Shaping an antibody against a bacterial glyoxalase

A tyrosine at the start of a short, lysine-rich helix marks this site on a bacterial glyoxalase. Two tryptophans lie on the preceding strand, with more lysines nearby.

The target sequence is: MTEKKRPSKSHVAFEAKNKKQVDAWYKAALKAGAKDNGGPGYRTEYWPGYYAAFVYDPDGHNIEVVWWDYSKVAKKRK

The starting antibody Fv is: VH: QVQLQQSGGGSVKPGGSLKLSCSASGFTLEDYQLSWVRQTPEKRLEWVASMDDEEDIYYPDTVKGRFTISRDTVKNIVYLQMSSLRSEDTAMYYCVRTLRFDIYWGQGTTVTVSS VL: DVLLTQTPLSLPVSLGEQASISCRSSQSLLGPFGVNLLEWYLQKPGQSPKLLIYKASDRASGVPDRFSGSGSGTDFTLKISRVEAEDLGIYYCFQLRHLPWTFGGGTKLEIK

The two are predicted to dock like this:
């Protein structure tokens, strides 16, 4: 059996209505067999006000749910 | 019931000062971004000040150093202190409350700066 | 500063016609997720501006489905599939991707 080059991983992201929805999604995803890729929390290294959680689905795709305050996106400086 | 009731406008000569007030009811000020947006006589809209829920404050260069946004969370009032006013500052001033896409505008307060 | 250029400046239409308004940005408005941080507002005569569209394409609460937003990056469009009398006023695009936050110059929608 010849080993194939893997396809590129994809990143699919969904926006939550609030932080509790991010937390609930993460717990449900892990209970359903998804693999942990980062628990709920602020990702201040990305953007101010960016609260997200990450899992891998069974095919290895990075799935993210985020709540973020769009009013703070522009304030981030390098 | 959310309300933003504005006051404090008027006429002033160049170099003068005014303090605008925006009295809030039906919500807690500190949970929201509070902004001032002005509309010129030509109907252009211009953002001029914001304070977010973490008390970070932002101004465009056109007003920086002349305008100061503040809030009184006991009285539930947002202020815009305007100093060194110029004729270009003549506009209708709106206070605006924002949380994500929940956006509420006050009724507006007119400021006129003329000789 | 990001310049938002709206066209046309004035848009006369008959009731029931489609209207289309363009907003072009001098810089990309893409943020996290590839989300476009562009909003559309309507200011009806004698009123404060009111949010219609956020994230370039999402309708605000209570906005009829005859309003739709599209576009990405620097080129954005607001369409009204069947103009009604209550749709008259000045439409503004607004970007919140870059400080200072800036508005477009406005498009006045009016009846022929």
């Amino acid at each position: 059996m010849t080993e194939k080059k893997r396809p590129s991983k994809s990143h699919v992201a969904f926006e939550a209505k609030n932080k509790k929805q991010v937390d609930a999604w993460y717990k449900a995803a892990l209970k359903a067999g998804a693999k942990d890729n980062g628990g709920p929390g602020y990702r201040t290294e990305y953007w101010p006000g960016y609260y997200a959680a990450f899992v891998y689905d069974p095919d290895g795709h990075n799935i993210e749910v985020v709540w973020w305050d769009y009013s703070k996106v522009a304030k981030k400086r390098k | 019931q959310v309300q933003l009731q504005q006051s404090g406008g008027g006429s002033v000569k160049p170099g003068g000062s005014l303090k605008l007030s925006c009295s809030a009811s039906g919500f807690t000020l500190e949970d929201y971004q509070l902004s001032w947006v002005r509309q010129t006589p030509e109907k252009r809209l211009e953002w001029v000040a914001s304070m977010d829920d973490e008390e970070d404050i932002y101004y465009p260069d056109t007003v920086k150093g002349r305008f100061t946004i503040s809030r009184d969370t006991v009285k539930n009032i947002v202020y815009l202190q305007m100093s060194s006013l110029r004729s270009e500052d003549t506009a209708m001033y709106y206070c605006v409350r924002t949380l994500r896409f929940d956006i509420y505008w006050g009724q507006g307060t007119t400021v006129t700066v003329s000789s | 500063d990001v310049l938002l250029t709206q066209t046309p400046l004035s848009l006369p239409v008959s009731l029931g016609e489609q209207a289309s308004i363009s907003c072009r940005s001098s810089q990309s408005l893409l943020g996290p997720f590839g989300v476009n941080l562009l909003e559309w507002y309507l200011q009806k005569p004698g009123q404060s501006p009111k949010l219609l569209i956020y994230k370039a394409s999402d309708r605000a609460s209570g906005v009829p489905d005859r309003f739709s937003g599209s576009g990405s990056g620097t080129d954005f469009t607001l369409k009204i599939s069947r103009v009604e009398a209550e749709d008259l006023g000045i439409y503004y695009c607004f970007q919140l991707r870059h400080l200072p936050w800036t508005f477009g110059g406005g498009t006045k929608l009016e009846i022929k």

Every structure and outcome here is computed; none is measured. Numbering runs sequentially along each chain. Antibody residues carry VH or VL, and all others belong to the target. Each round mutates the incumbent, the best design so far, and is compared with it.

At the start, acids in CDR-H2 face target K72 and K75, while VL residues cover W47, W68, Y70 and V73.

What does VH Y58D/F101P do to this design? The result is expected to be a much stronger binder and becomes the incumbent. In CDR-H2, VH Y58 rested against target K75, and the aspartate now forms a salt bridge with it. In CDR-H3, proline gives up most of the phenylalanine's contact with Y70. VH D53 also gains a hydrogen bond to Y42. Either mutation could be responsible for the gain.

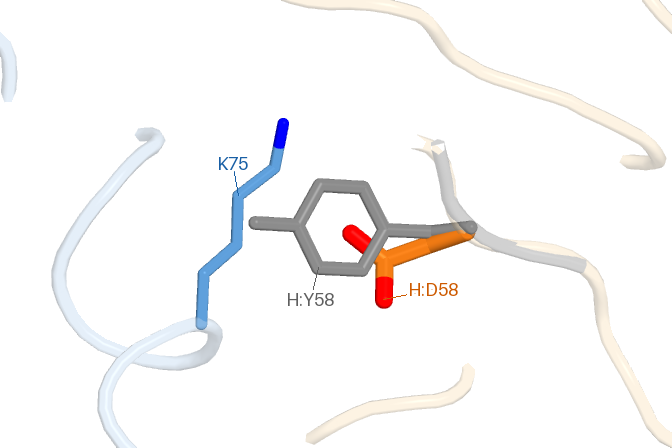
VH Y58D by target K75, with the old binder overlaid on the new pose; old side chains are gray, new ones orange and target residues blue. Only one of the repeated predictions is pictured each time, with dashes for its possible hydrogen bonds; the discussion ignores those that don't recur across predictions.

How does VH S50G/D53G fare? It is expected to be a far weaker binder, with no reliable placement on the target. VH S50 only grazed K75, but VH D53 paired with K19 and K72 and hydrogen-bonded to Y42. Losing that acid is the likelier cause, though two glycines may also loosen CDR-H2.

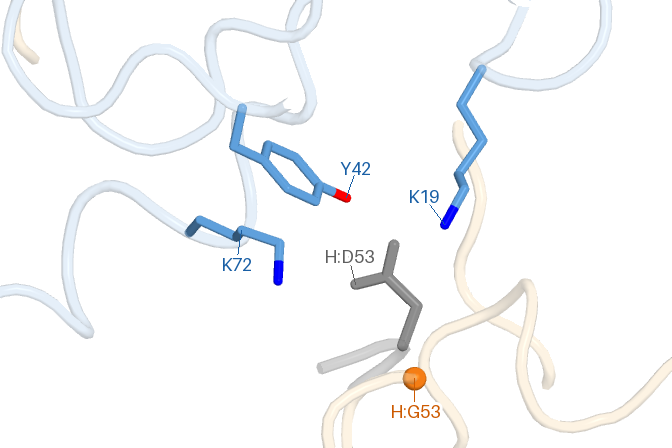
VH D53G on the earlier pose, with target K19, Y42 and K72.

And VH D31E/E54Q? A much weaker binder is expected, again without a dependable pose. VH D31, in CDR-H1, formed a salt bridge with target K20, while VH E54 paired with K72 and lay against Y42. Lengthening one acid and neutralizing the other may disturb both pairings.

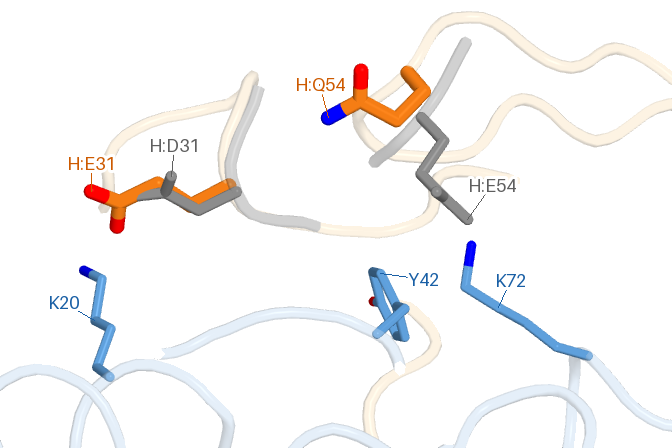
VH D31E/E54Q on the earlier pose, with target K20, Y42 and K72.

What comes of VH L99E with VL L37I? This design is expected to be a stronger binder, and both mutations are kept. The CDR-H3 glutamate retains leucine's contacts with target N18 and W67 and adds a hydrogen bond to the K19 backbone, plausibly a better use of a polar spot. In CDR-L1, isoleucine covers Y70 and V73 as leucine did, and nearby VL E39 now reaches Y70.

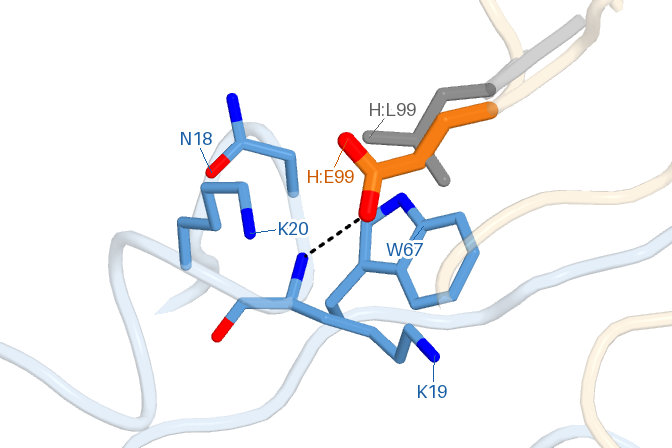
VH L99E with target N18, K19, K20 and W67.

Where does VH D52E/E99D lead? To what is expected to be a far weaker binder. VH D52 bridged target K72 and K75, but glutamate pairs only with K75. The shortened VH D99 loses N18, W67 and K19 and merely brushes S71. The antibody also sits differently. Since the charges are unchanged, reach seems to matter.

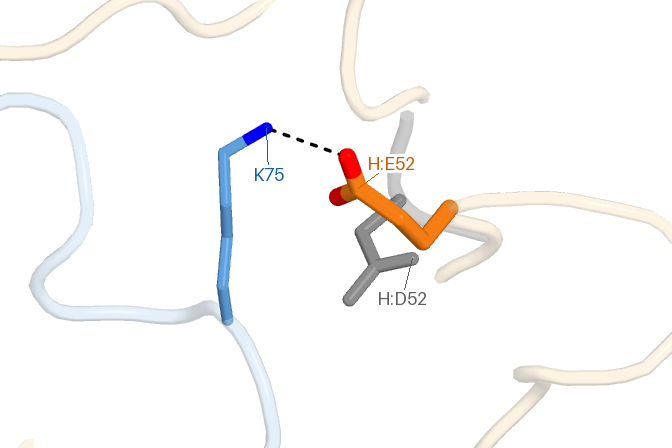
VH D52E by target K75, with the old binder overlaid on the new pose.

What about VH D56E with VL L96F? The pair is expected to make a much weaker binder. VH position 56 stays at the fringe, near target K75. In CDR-L3, phenylalanine adds Y70 to leucine's contact with S71, but VL E39 loses Y70, and VH E99 and VH R100 lose their contacts with W67. The ring may crowd its neighbors.

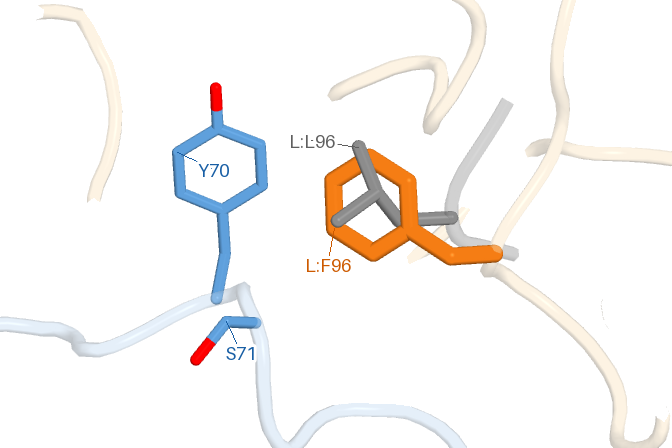
VL L96F with target Y70 and S71.

How does VH D53E/R100A compare? It is expected to be a stronger binder and takes over as incumbent. Glutamate keeps the aspartate's links to target K19, K72 and Y42. Alanine still touches Y70, though the backbone hydrogen bond to W67 goes. VH Y32 now meets K19, and VH Q33 engages S71 and K72, while VH D52 loses its salt bridges. Shedding a positive charge near so many lysines may help, but neither mutation is tested alone.

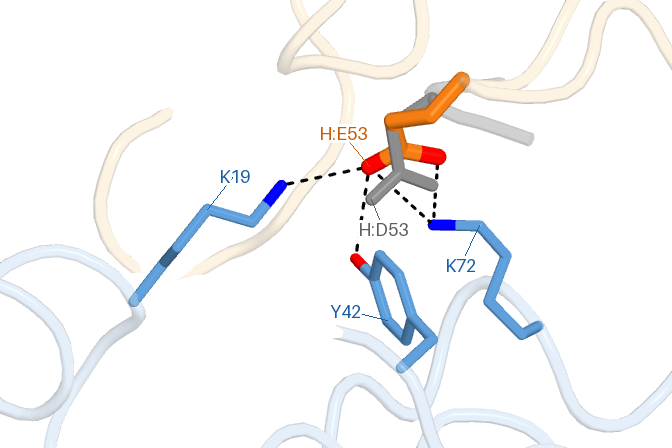
VH D53E with target K19, Y42 and K72, the old binder overlaid on the new pose.

What follows from VH Y32I/T98P? The variant is expected to be a much weaker binder. VH Y32 lay against target K19, whereas isoleucine finds no lasting partner. VH position 98 hardly reaches S71 with either residue, though proline could reshape CDR-H3. VH Q33 and VH D52 also stop packing against K72.

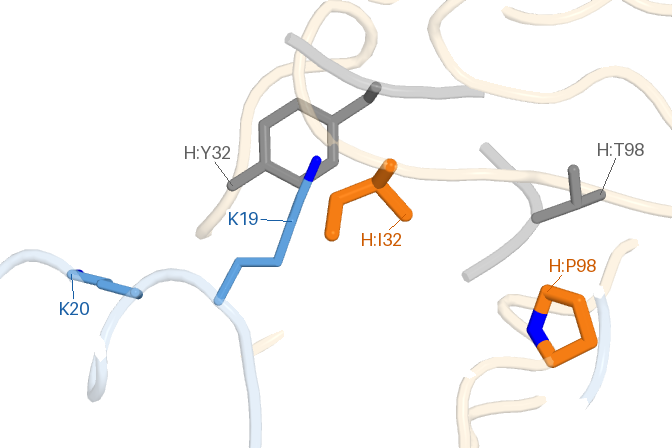
VH Y32I/T98P with target K19 and K20.

What happens with VH Q33R and VL F33N? A weaker binder is expected. Arginine preserves glutamine's hydrogen bond to target S71 but brings positive charge close to K72 and K75. Asparagine still touches W47 and W68, with less nonpolar surface than phenylalanine offered. Repulsion and poorer packing could both contribute.

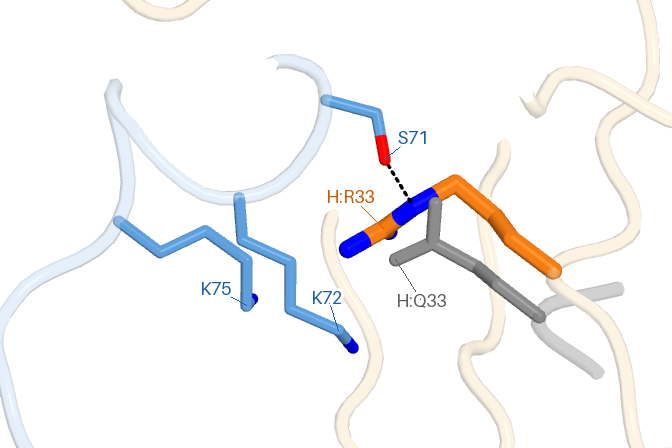
VH Q33R with target S71, K72 and K75.

And VH S50H/E53K? This is expected to be a far weaker binder, and no convincing pose emerges. VH S50 now hydrogen-bonds to target K75 in the incumbent, where histidine may not fit. Lysine replaces the acid that paired with K19 and K72, probably turning attraction into repulsion.

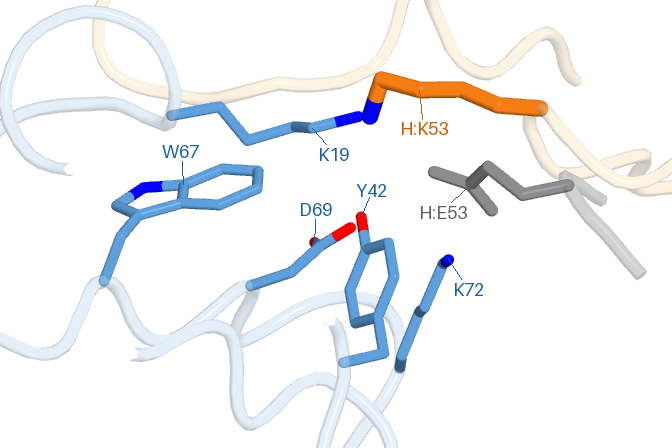
VH E53K with target K19, Y42, W67, D69 and K72.

What is the effect of VH Y32W with VL Y54R? The design is expected to be a much weaker binder. Tryptophan gives up tyrosine's contact with target K19 and only skims K20, so a larger ring is no direct substitute. The framework arginine still meets Y70, but adds positive charge and removes an aromatic partner. VH D102 loses its hydrogen bond to N18.

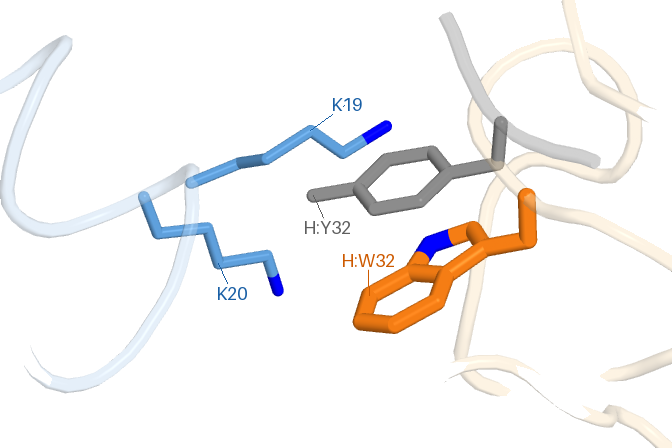
VH Y32W with target K19 and K20.

What if VH E53D and VL I37L restore two starting residues? Together they are expected to give a far weaker binder. Both keep their partners: target K19, K72 and Y42 for the acid, Y70 and V73 for the leucine. Direct contacts therefore do not explain the drop. Elsewhere, CDR-H1 loses contacts with K19 and K72 despite new salt bridges nearby, hinting at a subtle shift in fit.

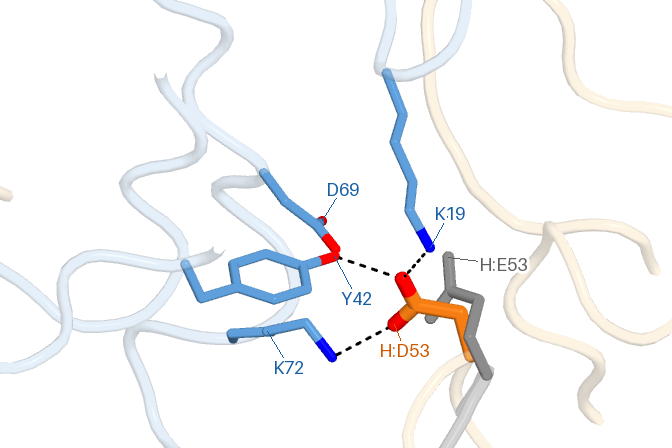
VH E53D with target K19, Y42, D69 and K72, the old binder overlaid on the new pose.

How does VL P32K/L96E turn out? It is expected to be a much weaker binder, lacking any trustworthy pose. VL P32 nestled against target W47, W68 and V73, and VL L96 against S71. Both mutations put charge where nonpolar side chains packed, which is probably costly.

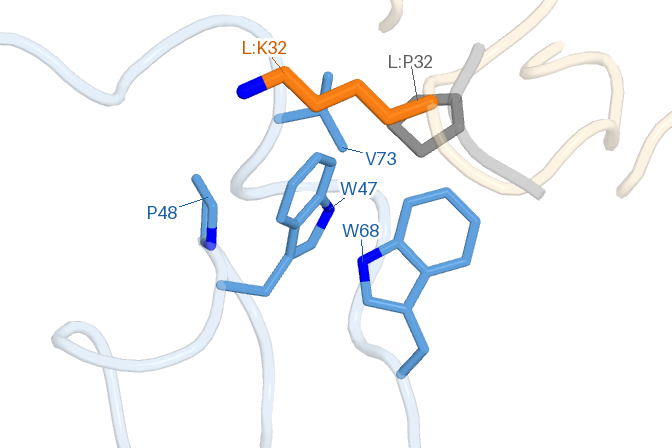
VL P32K on the earlier pose, with target W47, P48, W68 and V73.

What about VH D58G with VL V35F? The variant is expected to bind about as well as the incumbent, which stays. Glycine drops the salt bridge to target K75, but VH D52 forms one instead. In CDR-L1, phenylalanine adds Y70 to valine's contact with W68. The VH D58 bridge may be replaceable, or the mutations may offset each other.

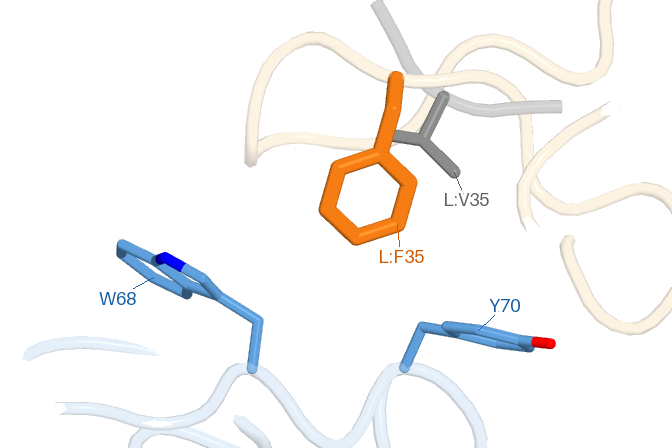
VL V35F with target W68 and Y70.

And VH D58E with VL W101Y? Expected binding is essentially unchanged, so neither is adopted. Glutamate loses the salt bridge to target K75, and VH D52 again steps in. In CDR-L3, tryptophan lay against K75, whereas tyrosine only grazes S71, A74 and K75. This edge of the site appears forgiving.

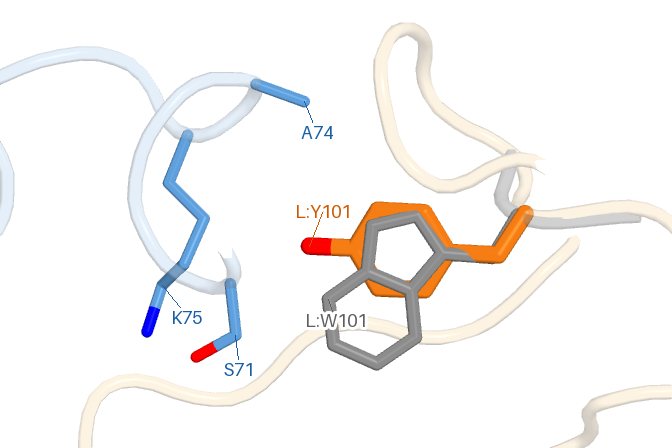
VL W101Y with target S71, A74 and K75.

Where does VH D31Y/E99Q leave the design? It is expected to be a far weaker binder. In the incumbent, VH E99 has come to pair with target K19 and K72 and hydrogen-bond to Y42. Glutamine loses these links and turns to W67 and D69. VH Y31 rests on K20, giving up the aspartate's backbone hydrogen bond to K19. Removing two acids beside lysines plausibly outweighs the new contacts.

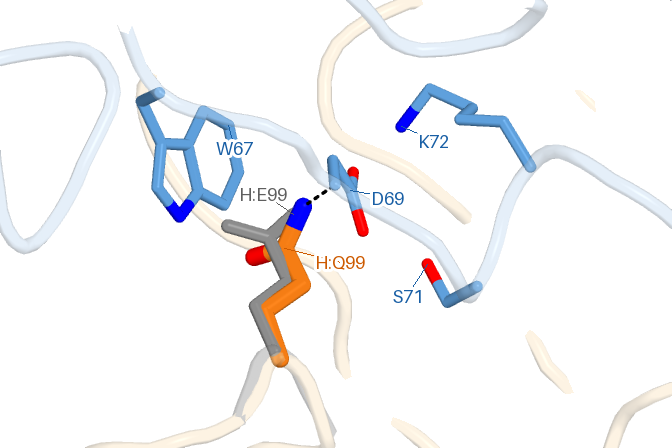
VH E99Q with target W67, D69, S71 and K72, the old binder overlaid on the new pose.

What does VL F33I/I37R do? A much weaker binder is expected, with no settled pose. VL F33 covered target W47 and W68, and VL I37 covered Y70 and V73. Losing the ring and pushing arginine into this nonpolar patch could each spoil the fit.

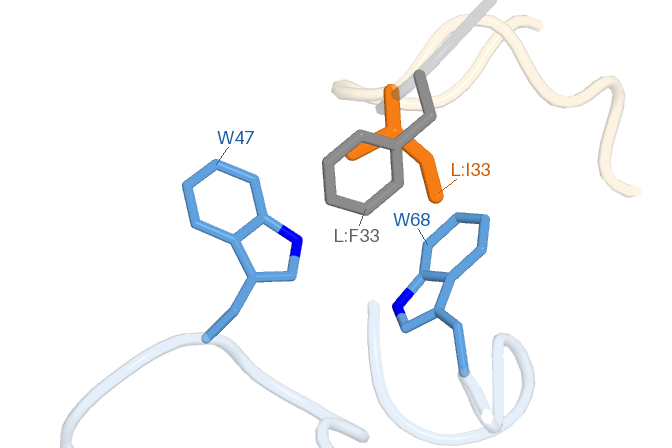
VL F33I on the earlier pose, with target W47 and W68.

The best design overall comes from round seven and carries VH D53E/Y58D/L99E/R100A/F101P and VL L37I. It is expected to be a much stronger binder than the start, with a confidently predicted interface.

Its sequence is: VH: QVQLQQSGGGSVKPGGSLKLSCSASGFTLEDYQLSWVRQTPEKRLEWVASMDEEEDIDYPDTVKGRFTISRDTVKNIVYLQMSSLRSEDTAMYYCVRTEAPDIYWGQGTTVTVSS VL: DVLLTQTPLSLPVSLGEQASISCRSSQSLLGPFGVNILEWYLQKPGQSPKLLIYKASDRASGVPDRFSGSGSGTDFTLKISRVEAEDLGIYYCFQLRHLPWTFGGGTKLEIK

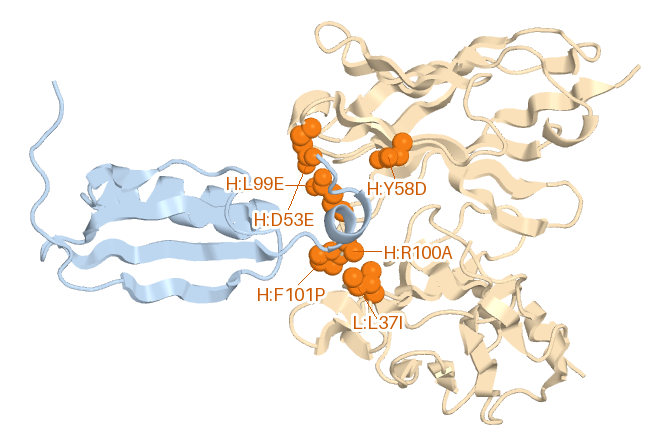
The final complex, with the target pale blue, the binder pale orange and side chains that differ from the start as orange spheres.

The predictions favor acids facing target K19 and K72, specifically glutamates at VH 53 and VH 99, which also hydrogen-bond to Y42 and appear to tolerate nearby D69. Around them, the favored design has VH Y32 against K19, a neutral VH Q33 by S71 and K72, and compact VH A100 and VH P101 beside Y70 and N18.

Over target W47, W68, Y70 and V73, the predictions favor nonpolar and aromatic cover from VL P32, VL F33, VL I37 and VL Y54. The K75 edge seems more permissive, provided some acid can reach it.

They disfavor positive charge near the lysines, charge in the nonpolar patch, removal of the central acids, and the assumption that aspartate and glutamate are interchangeable. Because every mutation comes paired, these preferences for individual positions remain inferences.